# Mutating a minibinder against a DUF3795 domain-containing protein

The target was a DUF3795 domain-containing protein from unclassified Theionarchaea.

Target sequence: MKNTYHLLGRCGIYCGTDCEVYKAAHSDDIIVRQETAKALEHELGIEIDPSRLYCEGCQGPEEQMWFECRLCLIRRCGKRQGVTICIECEYYPCQVLQCWLSESQSAPQNIQEIKRIGLDEWIKKKVKRKHRNK

Starting binder: MRSSRDDEEDREELRRLYREFLPLQEEILDLIDERRKNGGKGDNSDLIDDLIERHKEIREPLLRVFLRFENRDDRRR

Predicted structure:
Amino acid sequence: MKNTYHLLGRCGIYCGTDCEVYKAAHSDDIIVRQETAKALEHELGIEIDPSRLYCEGCQGPEEQMWFECRLCLIRRCGKRQGVTICIECEYYPCQVLQCWLSESQSAPQNIQEIKRIGLDEWIKKKVKRKHRNK
Amino acid sequence: MRSSRDDEEDREELRRLYREFLPLQEEILDLIDERRKNGGKGDNSDLIDDLIERHKEIREPLLRVFLRFENRDDRRR
Repeated sequence: MKNTYHLLGRCGIYCGTDCEVYKAAHSDDIIVRQETAKALEHELGIEIDPSRLYCEGCQGPEEQMWFECRLCLIRRCGKRQGVTICIECEYYPCQVLQCWLSESQSAPQNIQEIKRIGLDEWIKKKVKRKHRNK
Repeated sequence: MRSSRDDEEDREELRRLYREFLPLQEEILDLIDERRKNGGKGDNSDLIDDLIERHKEIREPLLRVFLRFENRDDRRR
């Protein structure tokens, strides 16, 4: 059975809409890859080859993740705690998550909507918009 | 072209940063687990905040070294 939540980051992002690396890695548009690589180069100060943008999602195998995600403390914590998303944790919102939420524009908004309509309904809306022809 | 000494220097720097970074992550996670077991009690909030800040300080140089090493591996024969 496929994991229904495989593109949901524990931190509250959805990789398909909110992660520039994931979107570029799965885009047919070479311009998207080139622009993403240039933005990452500016941010990180090191040349990024557009053909090397790859990521299969934050809940997948580490060897298939963009290298920054391998170092993600929230992802490691969530695996250790056995949660699909940090809002399931008894300590939500912990200090590590609060720090992230103060820096992300997508995650707080996603979490707010997930709390309002529920995770399953929220995921259905995300999947329906991306995969109409299944 | 890069020499094998340059590769070894980057590899050693990567090891050095990981030796600090990974135990730091484990300490933060252990402190969060401790608060969980104590029902959110305990006065280690300032310590956790300090460690989160140190974590950010190490993360950036670690990413830069890792990325330099990753780029170099693609250019080898």

All structures, and all verdicts on whether a mutation helped or hurt binding, came from computation rather than measurement.

## Leu67Ile

Leu67, on the binder's second helix, packed against the target's Leu44, Ile46, Ile48 and Phe67. The binder bearing Leu67Ile was predicted to perform like the starting design, which remained the baseline. Isoleucine lost Leu44 but kept the other partners, so this hydrophobic patch seemed to accept either shape.

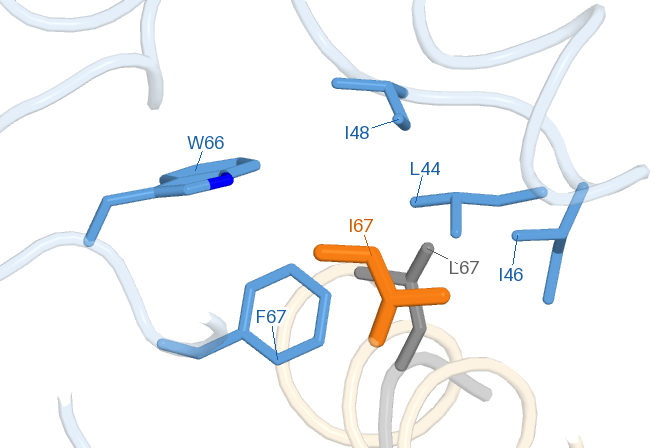
Leu67Ile with target Leu44, Ile46, Ile48, Trp66 and Phe67, showing the old side chain in gray, the new one in orange and target residues in blue. Only one of the repeated predictions is pictured each time, with dashes for its possible hydrogen bonds; the text counts only contacts that most of the models share.

## Gln25His

Gln25, on the first helix, hydrogen-bonded to the target's Leu71 backbone and Arg76, and packed against Leu73 and Arg76. The Gln25His variant lost a great deal of predicted affinity. No reliable bound structure emerged. A rigid ring probably could not place its polar atoms where the flexible amide had.

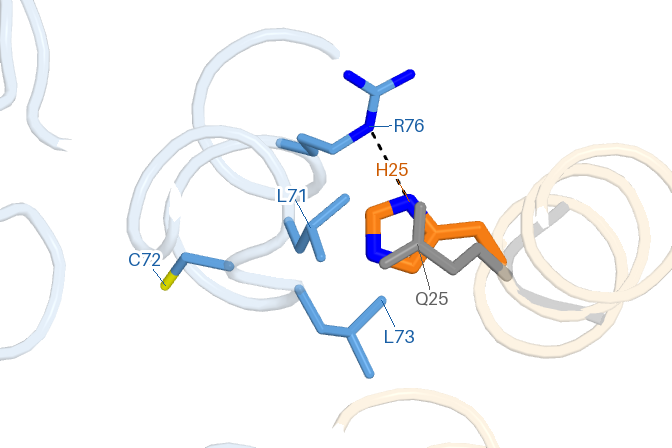
Gln25His with target Leu71, Cys72, Leu73 and Arg76.

## Glu26Phe

Next along the binder, Glu26 formed salt bridges with target Arg76 and Arg80. Taken on its own, Glu26Phe appeared to disfavor binding in the model. Phenylalanine found no lasting partner, and the binder's distant Glu70 and Asn71 also lost polar contacts. The simplest explanation was the loss of a negative charge beside the arginines.

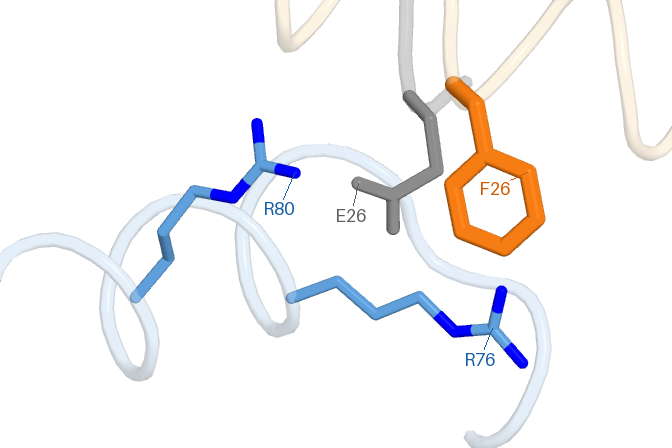
Glu26Phe with target Arg76 and Arg80.

## Phe66Met

Phe66, on the second helix, rested against target Phe67. Phe66Met was expected to raise affinity for the target, and it became the baseline. Methionine kept that contact and also reached target Leu71, perhaps because a flexible hydrophobic chain followed the surface better than a flat ring.

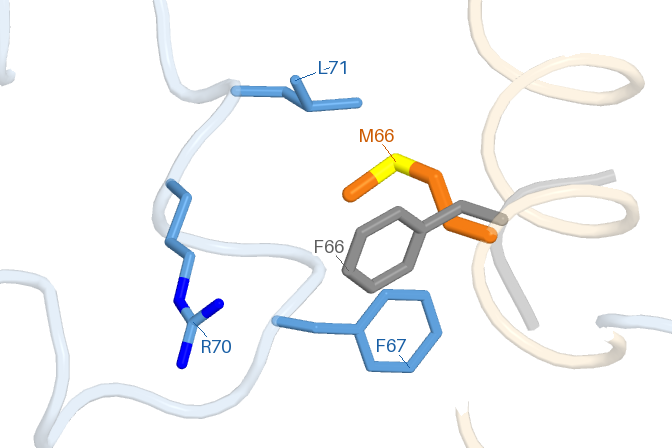
Phe66Met with target Phe67, Arg70 and Leu71.

## Phe21Leu + Asp73Lys

Phe21, on the first helix, packed against target Leu71, while Asp73 sat in a binder loop without a steady partner. The binder bearing both mutations underperformed the baseline in the prediction. Leu21 still touched Leu71, and Lys73 stayed unengaged. Leucine may have covered Leu71 less fully, but the charge reversal could also have contributed.

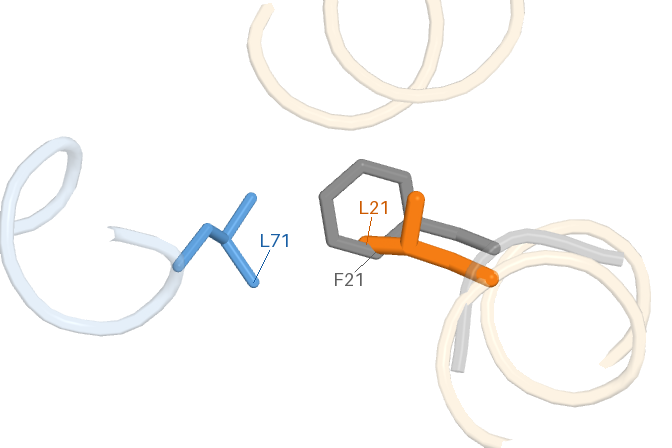
Phe21Leu with target Leu71.

## Ile28Ala

Ile28, on the first helix, lay against target Leu73. The Ile28Ala variant suffered a large drop in predicted affinity. The complex could not be modelled with confidence, plausibly because trimming the side chain to a methyl group left a hole in the hydrophobic packing.

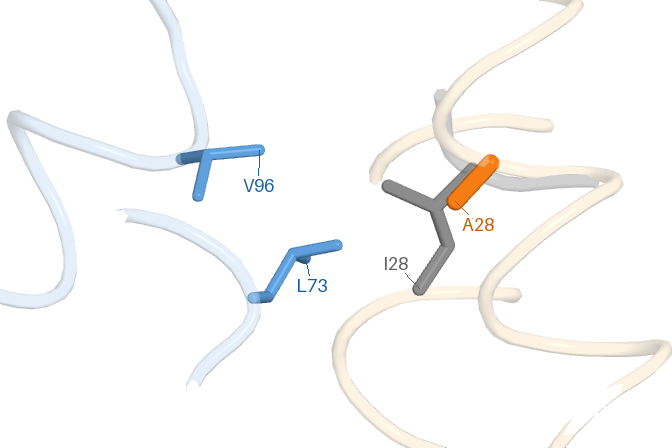
Ile28Ala with target Leu73 and Val96.

## Phe21Lys

Here the binder's Phe21, which covered target Leu71, was changed alone. Phe21Lys appeared to weaken modelled binding. Lysine still touched Leu71, but the binder's Leu62 and Leu63 no longer did, and new salt bridges from its Arg59 to target Glu43 and Glu68 did not make up the difference. Together with the leucine variant, this suggested that the aromatic ring supported the packing around Leu71.

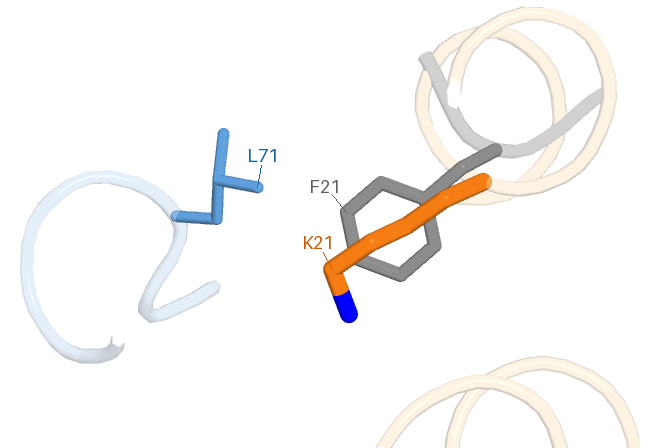
Phe21Lys with target Leu71.

## Lys41Arg

Lys41, in the loop between the binder's helices, had no steady contact with the target. Lys41Arg was expected to leave affinity intact and was not kept. Arginine made no steady contact either, so the swap preserved a charge at a position that seemed to matter little.

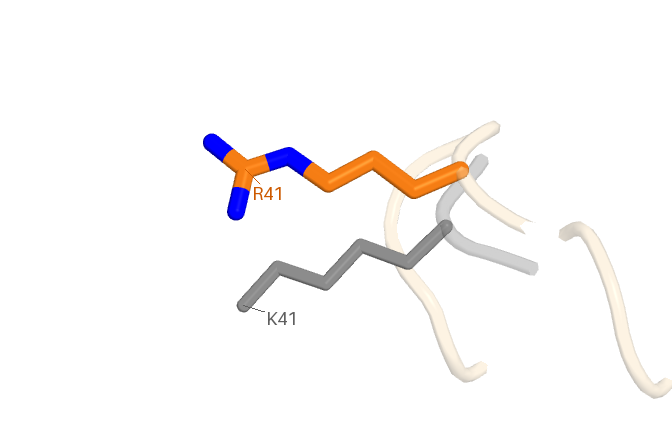
Lys41Arg, with no target residue close enough to be drawn.

## Ile28Phe + Arg64Ile

The binder's Ile28 touched target Leu73, and Arg64, on the second helix, lay against target Leu44 and Ile46. This double mutant was predicted to fall far short of the baseline. It gave no trustworthy bound arrangement. Phenylalanine may have been too bulky beside Leu73, though the effect of shortening residue 64 and removing its charge could not be separated out.

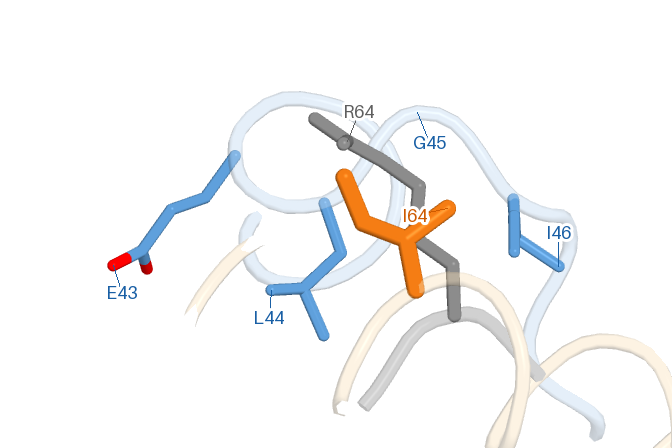
Arg64Ile with target Glu43, Leu44, Gly45 and Ile46.

## Glu26Arg + Asp49Glu

In the baseline, Glu26 paired with target Arg80, and Asp49, on the second helix, hydrogen-bonded to target Gln95. The variant lost much of its predicted affinity. Arg26 put a positive charge next to Arg80, Glu49 only grazed Gln95, and the binder's Arg36 and Ser45 lost hydrogen bonds to target Gln81 and Gln95, respectively. Repulsion would fit the Glu26Phe result, but either mutation could have done damage.

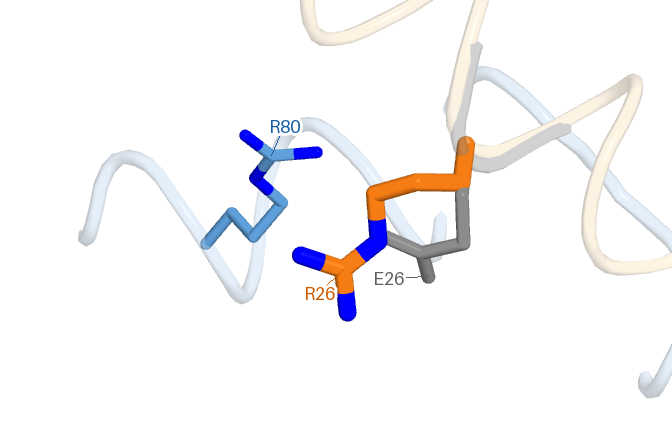
Glu26Arg with target Arg80.

## Ile48Asn

The binder's Ile48, on the second helix, packed against target Gln95. By itself, Ile48Asn appeared to disfavor binding strongly in the calculation. No dependable complex was obtained. Although Gln95 has a polar tip, its stem is hydrocarbon and probably needed a nonpolar neighbor. Asparagine may also have destabilized the helix.

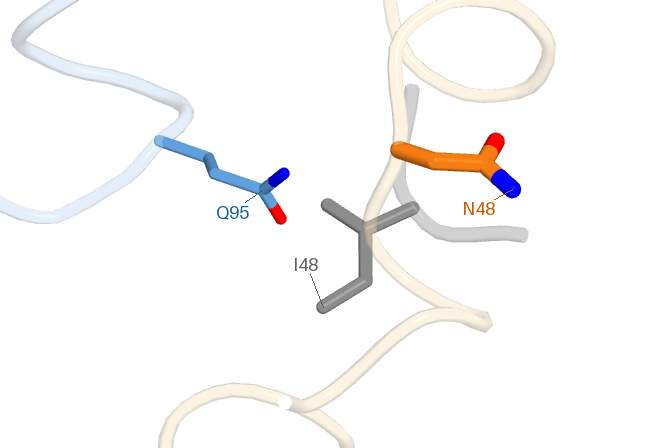
Ile48Asn with target Gln95.

## Gln25Trp

The binder's Gln25 supplied hydrogen bonds to the target's Leu71 backbone and Arg76, along with packing on Leu73. Gln25Trp was expected to lower affinity. Tryptophan packed against those same residues without the hydrogen bonds, and the binder's Asp33 traded target Arg80 and Gln81 for Tyr91. Extra bulk apparently could not replace the amide's polar contacts.

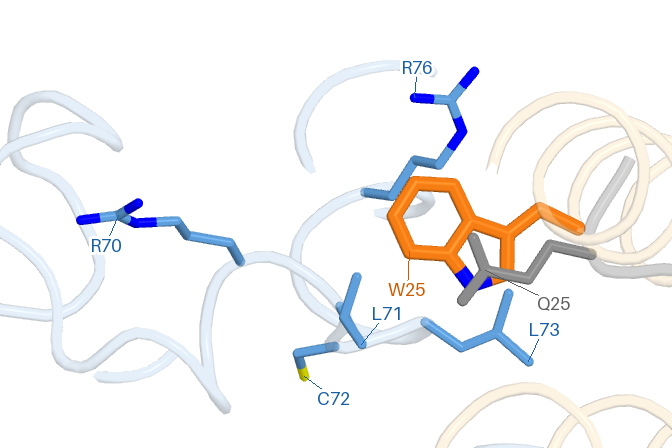
Gln25Trp with target Arg70, Leu71, Cys72, Leu73 and Arg76.

## Leu63Thr

Leu63, on the second helix, touched target Leu44, Phe67, Glu68 and Leu71. The binder bearing Leu63Thr was predicted to outperform the baseline and replaced it, carrying Phe66Met along. Threonine retained only Phe67 and Glu68, while the binder's Arg59 gained a hydrogen bond to the target's Glu68 backbone and its Glu70 gained a backbone hydrogen bond with target Arg52. A smaller side chain may have let the helix settle better.

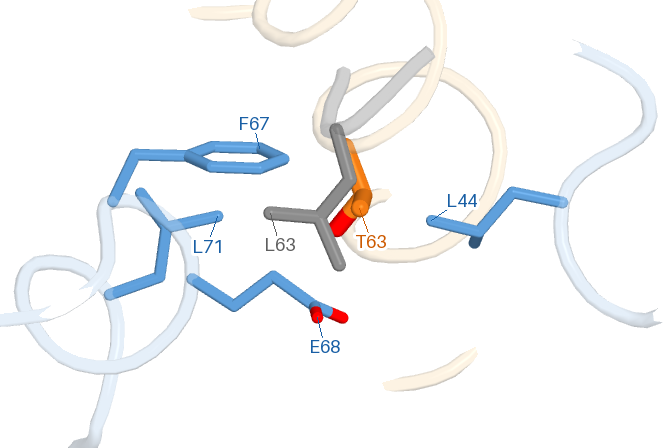
Leu63Thr with target Leu44, Phe67, Glu68 and Leu71.

## Ile28Thr

The binder's Ile28 still packed against target Leu73 in the new baseline. The Ile28Thr variant lost predicted affinity by a wide margin. Threonine kept the contact, and the binder's His55 joined in, so the contacts alone did not explain the drop. With alanine also faring badly, the site probably required isoleucine's nonpolar volume, which a similarly branched but smaller, polar residue could not supply.

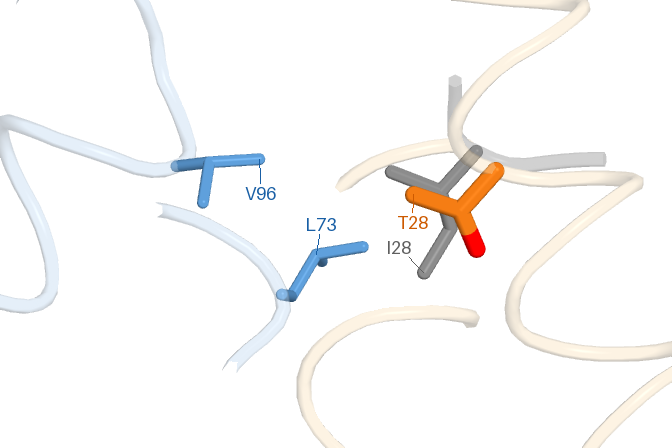
Ile28Thr with target Leu73 and Val96.

## Gln25His + Arg76Gln

The binder's Gln25 hydrogen-bonded to the target's Leu71 backbone and Arg76, whereas the binder's own Arg76, in its tail, had no steady partner. Taken together, the mutations appeared to disfavor modelled binding heavily. His25 packed against target Leu73 and Arg76 without hydrogen bonding, and Gln76 remained unengaged. Histidine was the likelier cause, since it had been very damaging alone.

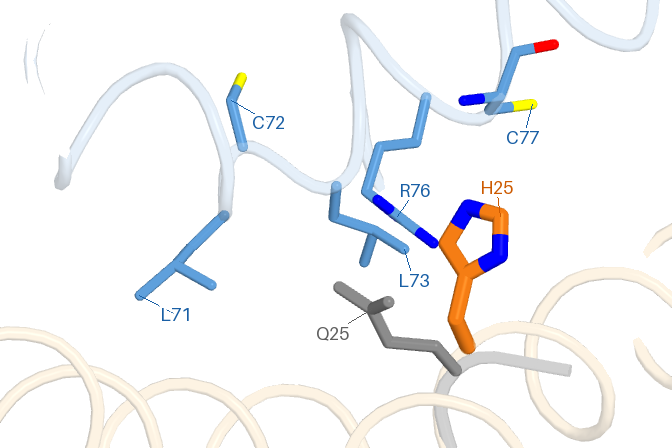
Gln25His with target Leu71, Cys72, Leu73, Arg76 and Cys77.

## Arg35Tyr

Arg35, late in the first helix, hydrogen-bonded to target Tyr91 and Gln95 and lay against Tyr91. Arg35Tyr was expected to reduce affinity. Tyrosine held no steady contact, presumably because it lacked arginine's flexible reach and its array of hydrogen-bond donors.

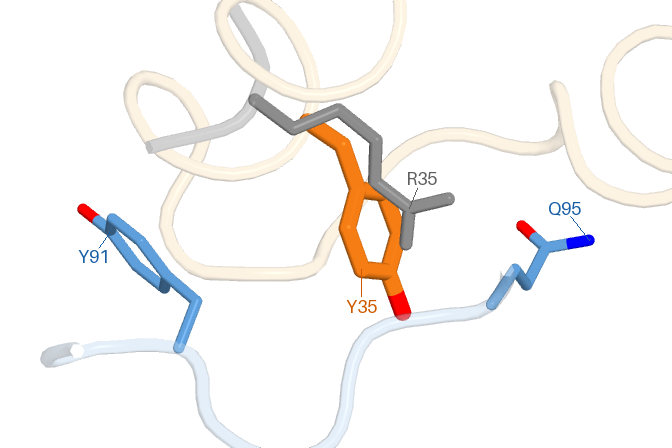
Arg35Tyr with target Tyr91 and Gln95.

## Leu67Ile + Asn71Gln

The binder's Leu67 sat against target Leu44, Ile46, Ile48 and Phe67. A helical turn later, Asn71 hydrogen-bonded to the target's Glu47 backbone. The binder bearing both mutations outperformed the baseline in the prediction, and both were carried forward.

Ile67 exchanged Leu44 for Trp66. Gln71 kept the Glu47 bond, added another to the target's Asp49 backbone and packed against its Ile48. Leu67Ile had been neutral in the starting design, which hinted that glutamine's longer reach mattered. However, Asn71Gln was never tried alone and the baseline had changed, so the credit belonged to the pair.

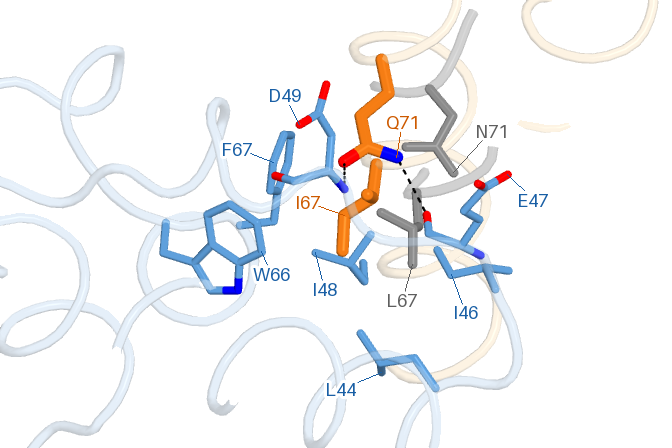
Leu67Ile + Asn71Gln with target Leu44, Ile46, Glu47, Ile48, Asp49, Trp66 and Phe67.

## Ile48Met

The binder's Ile48 still rested on target Gln95. The Ile48Met variant kept its predicted affinity, and the baseline stayed as it was. Methionine made the same contact. Set beside the asparagine result, this suggested that a sizeable nonpolar side chain mattered here more than its exact shape.

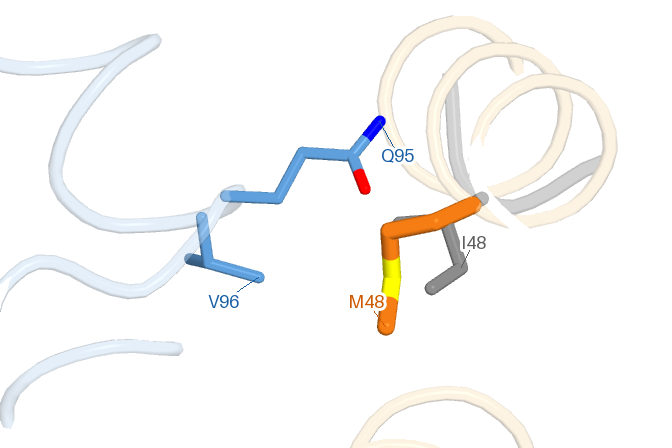
Ile48Met with target Gln95 and Val96.

## Lys41Arg + Glu70Asp

The binder's loop residue Lys41 had no steady partner. Glu70, near the end of the second helix, made a backbone hydrogen bond with target Arg52, a hydrogen bond to Tyr54 and a salt bridge with Arg70, and packed against Tyr54 and Phe67. Together, the mutations appeared to be binding-neutral in the model and were not kept. Arg41 stayed free. Asp70 gave up Tyr54 and moved its salt bridge to Arg52, so the shorter acid seemingly compensated by using another arginine.

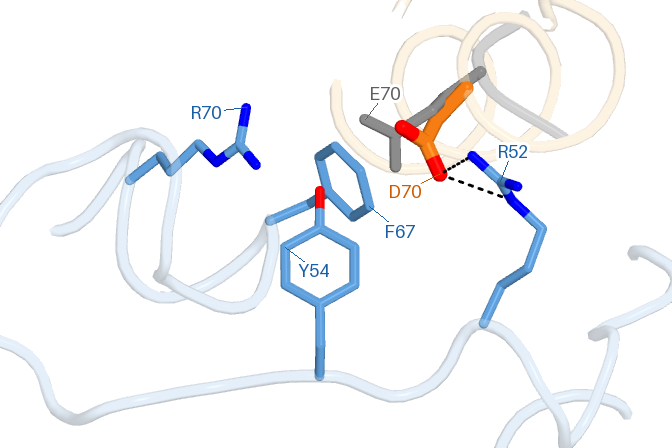
Glu70Asp with target Arg52, Tyr54, Phe67 and Arg70.

## The final design

The best design combined Leu63Thr + Phe66Met + Leu67Ile + Asn71Gln, all on the second helix. It was predicted to bind far better than the starting design, with a confidently modelled interface.

Final binder: MRSSRDDEEDREELRRLYREFLPLQEEILDLIDERRKNGGKGDNSDLIDDLIERHKEIREPLTRVMIRFEQRDDRRR

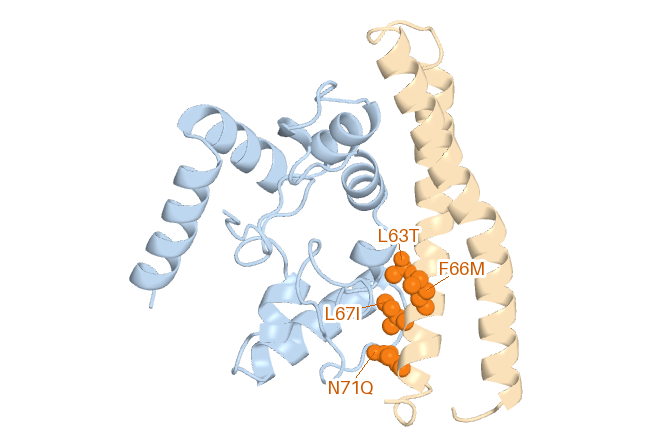
The whole final complex, with the target in pale blue, the binder in pale orange and side chains that differ from the start as orange spheres.

## What this target wants from a binder

On the first helix, the predictions favored keeping Phe21 against target Leu71, Ile28 against Leu73, and Gln25 hydrogen-bonded to the Leu71 backbone and Arg76. The target's Arg76 and Arg80 called for acidic partners, above all the tested Glu26, with Asp30 and Asp33 also pairing with Arg80. Around target Gln95, the models favored the binder's Arg35 as a hydrogen-bond donor and isoleucine or methionine at binder position 48.

Along the target's hydrophobic patch of Leu44, Ile46, Ile48, Trp66, Phe67 and Leu71, the predictions rewarded fit over bulk: a small threonine at binder position 63, a flexible methionine at 66, and isoleucine at 67 paired with a glutamine at 71 that reached the target backbone. Either acid appeared to serve at binder position 70.

The predictions argued against rings at binder positions 25, 26 and 35, lysine at 21, small or polar residues at 28, asparagine at 48 and, probably, a positive charge facing target Arg80.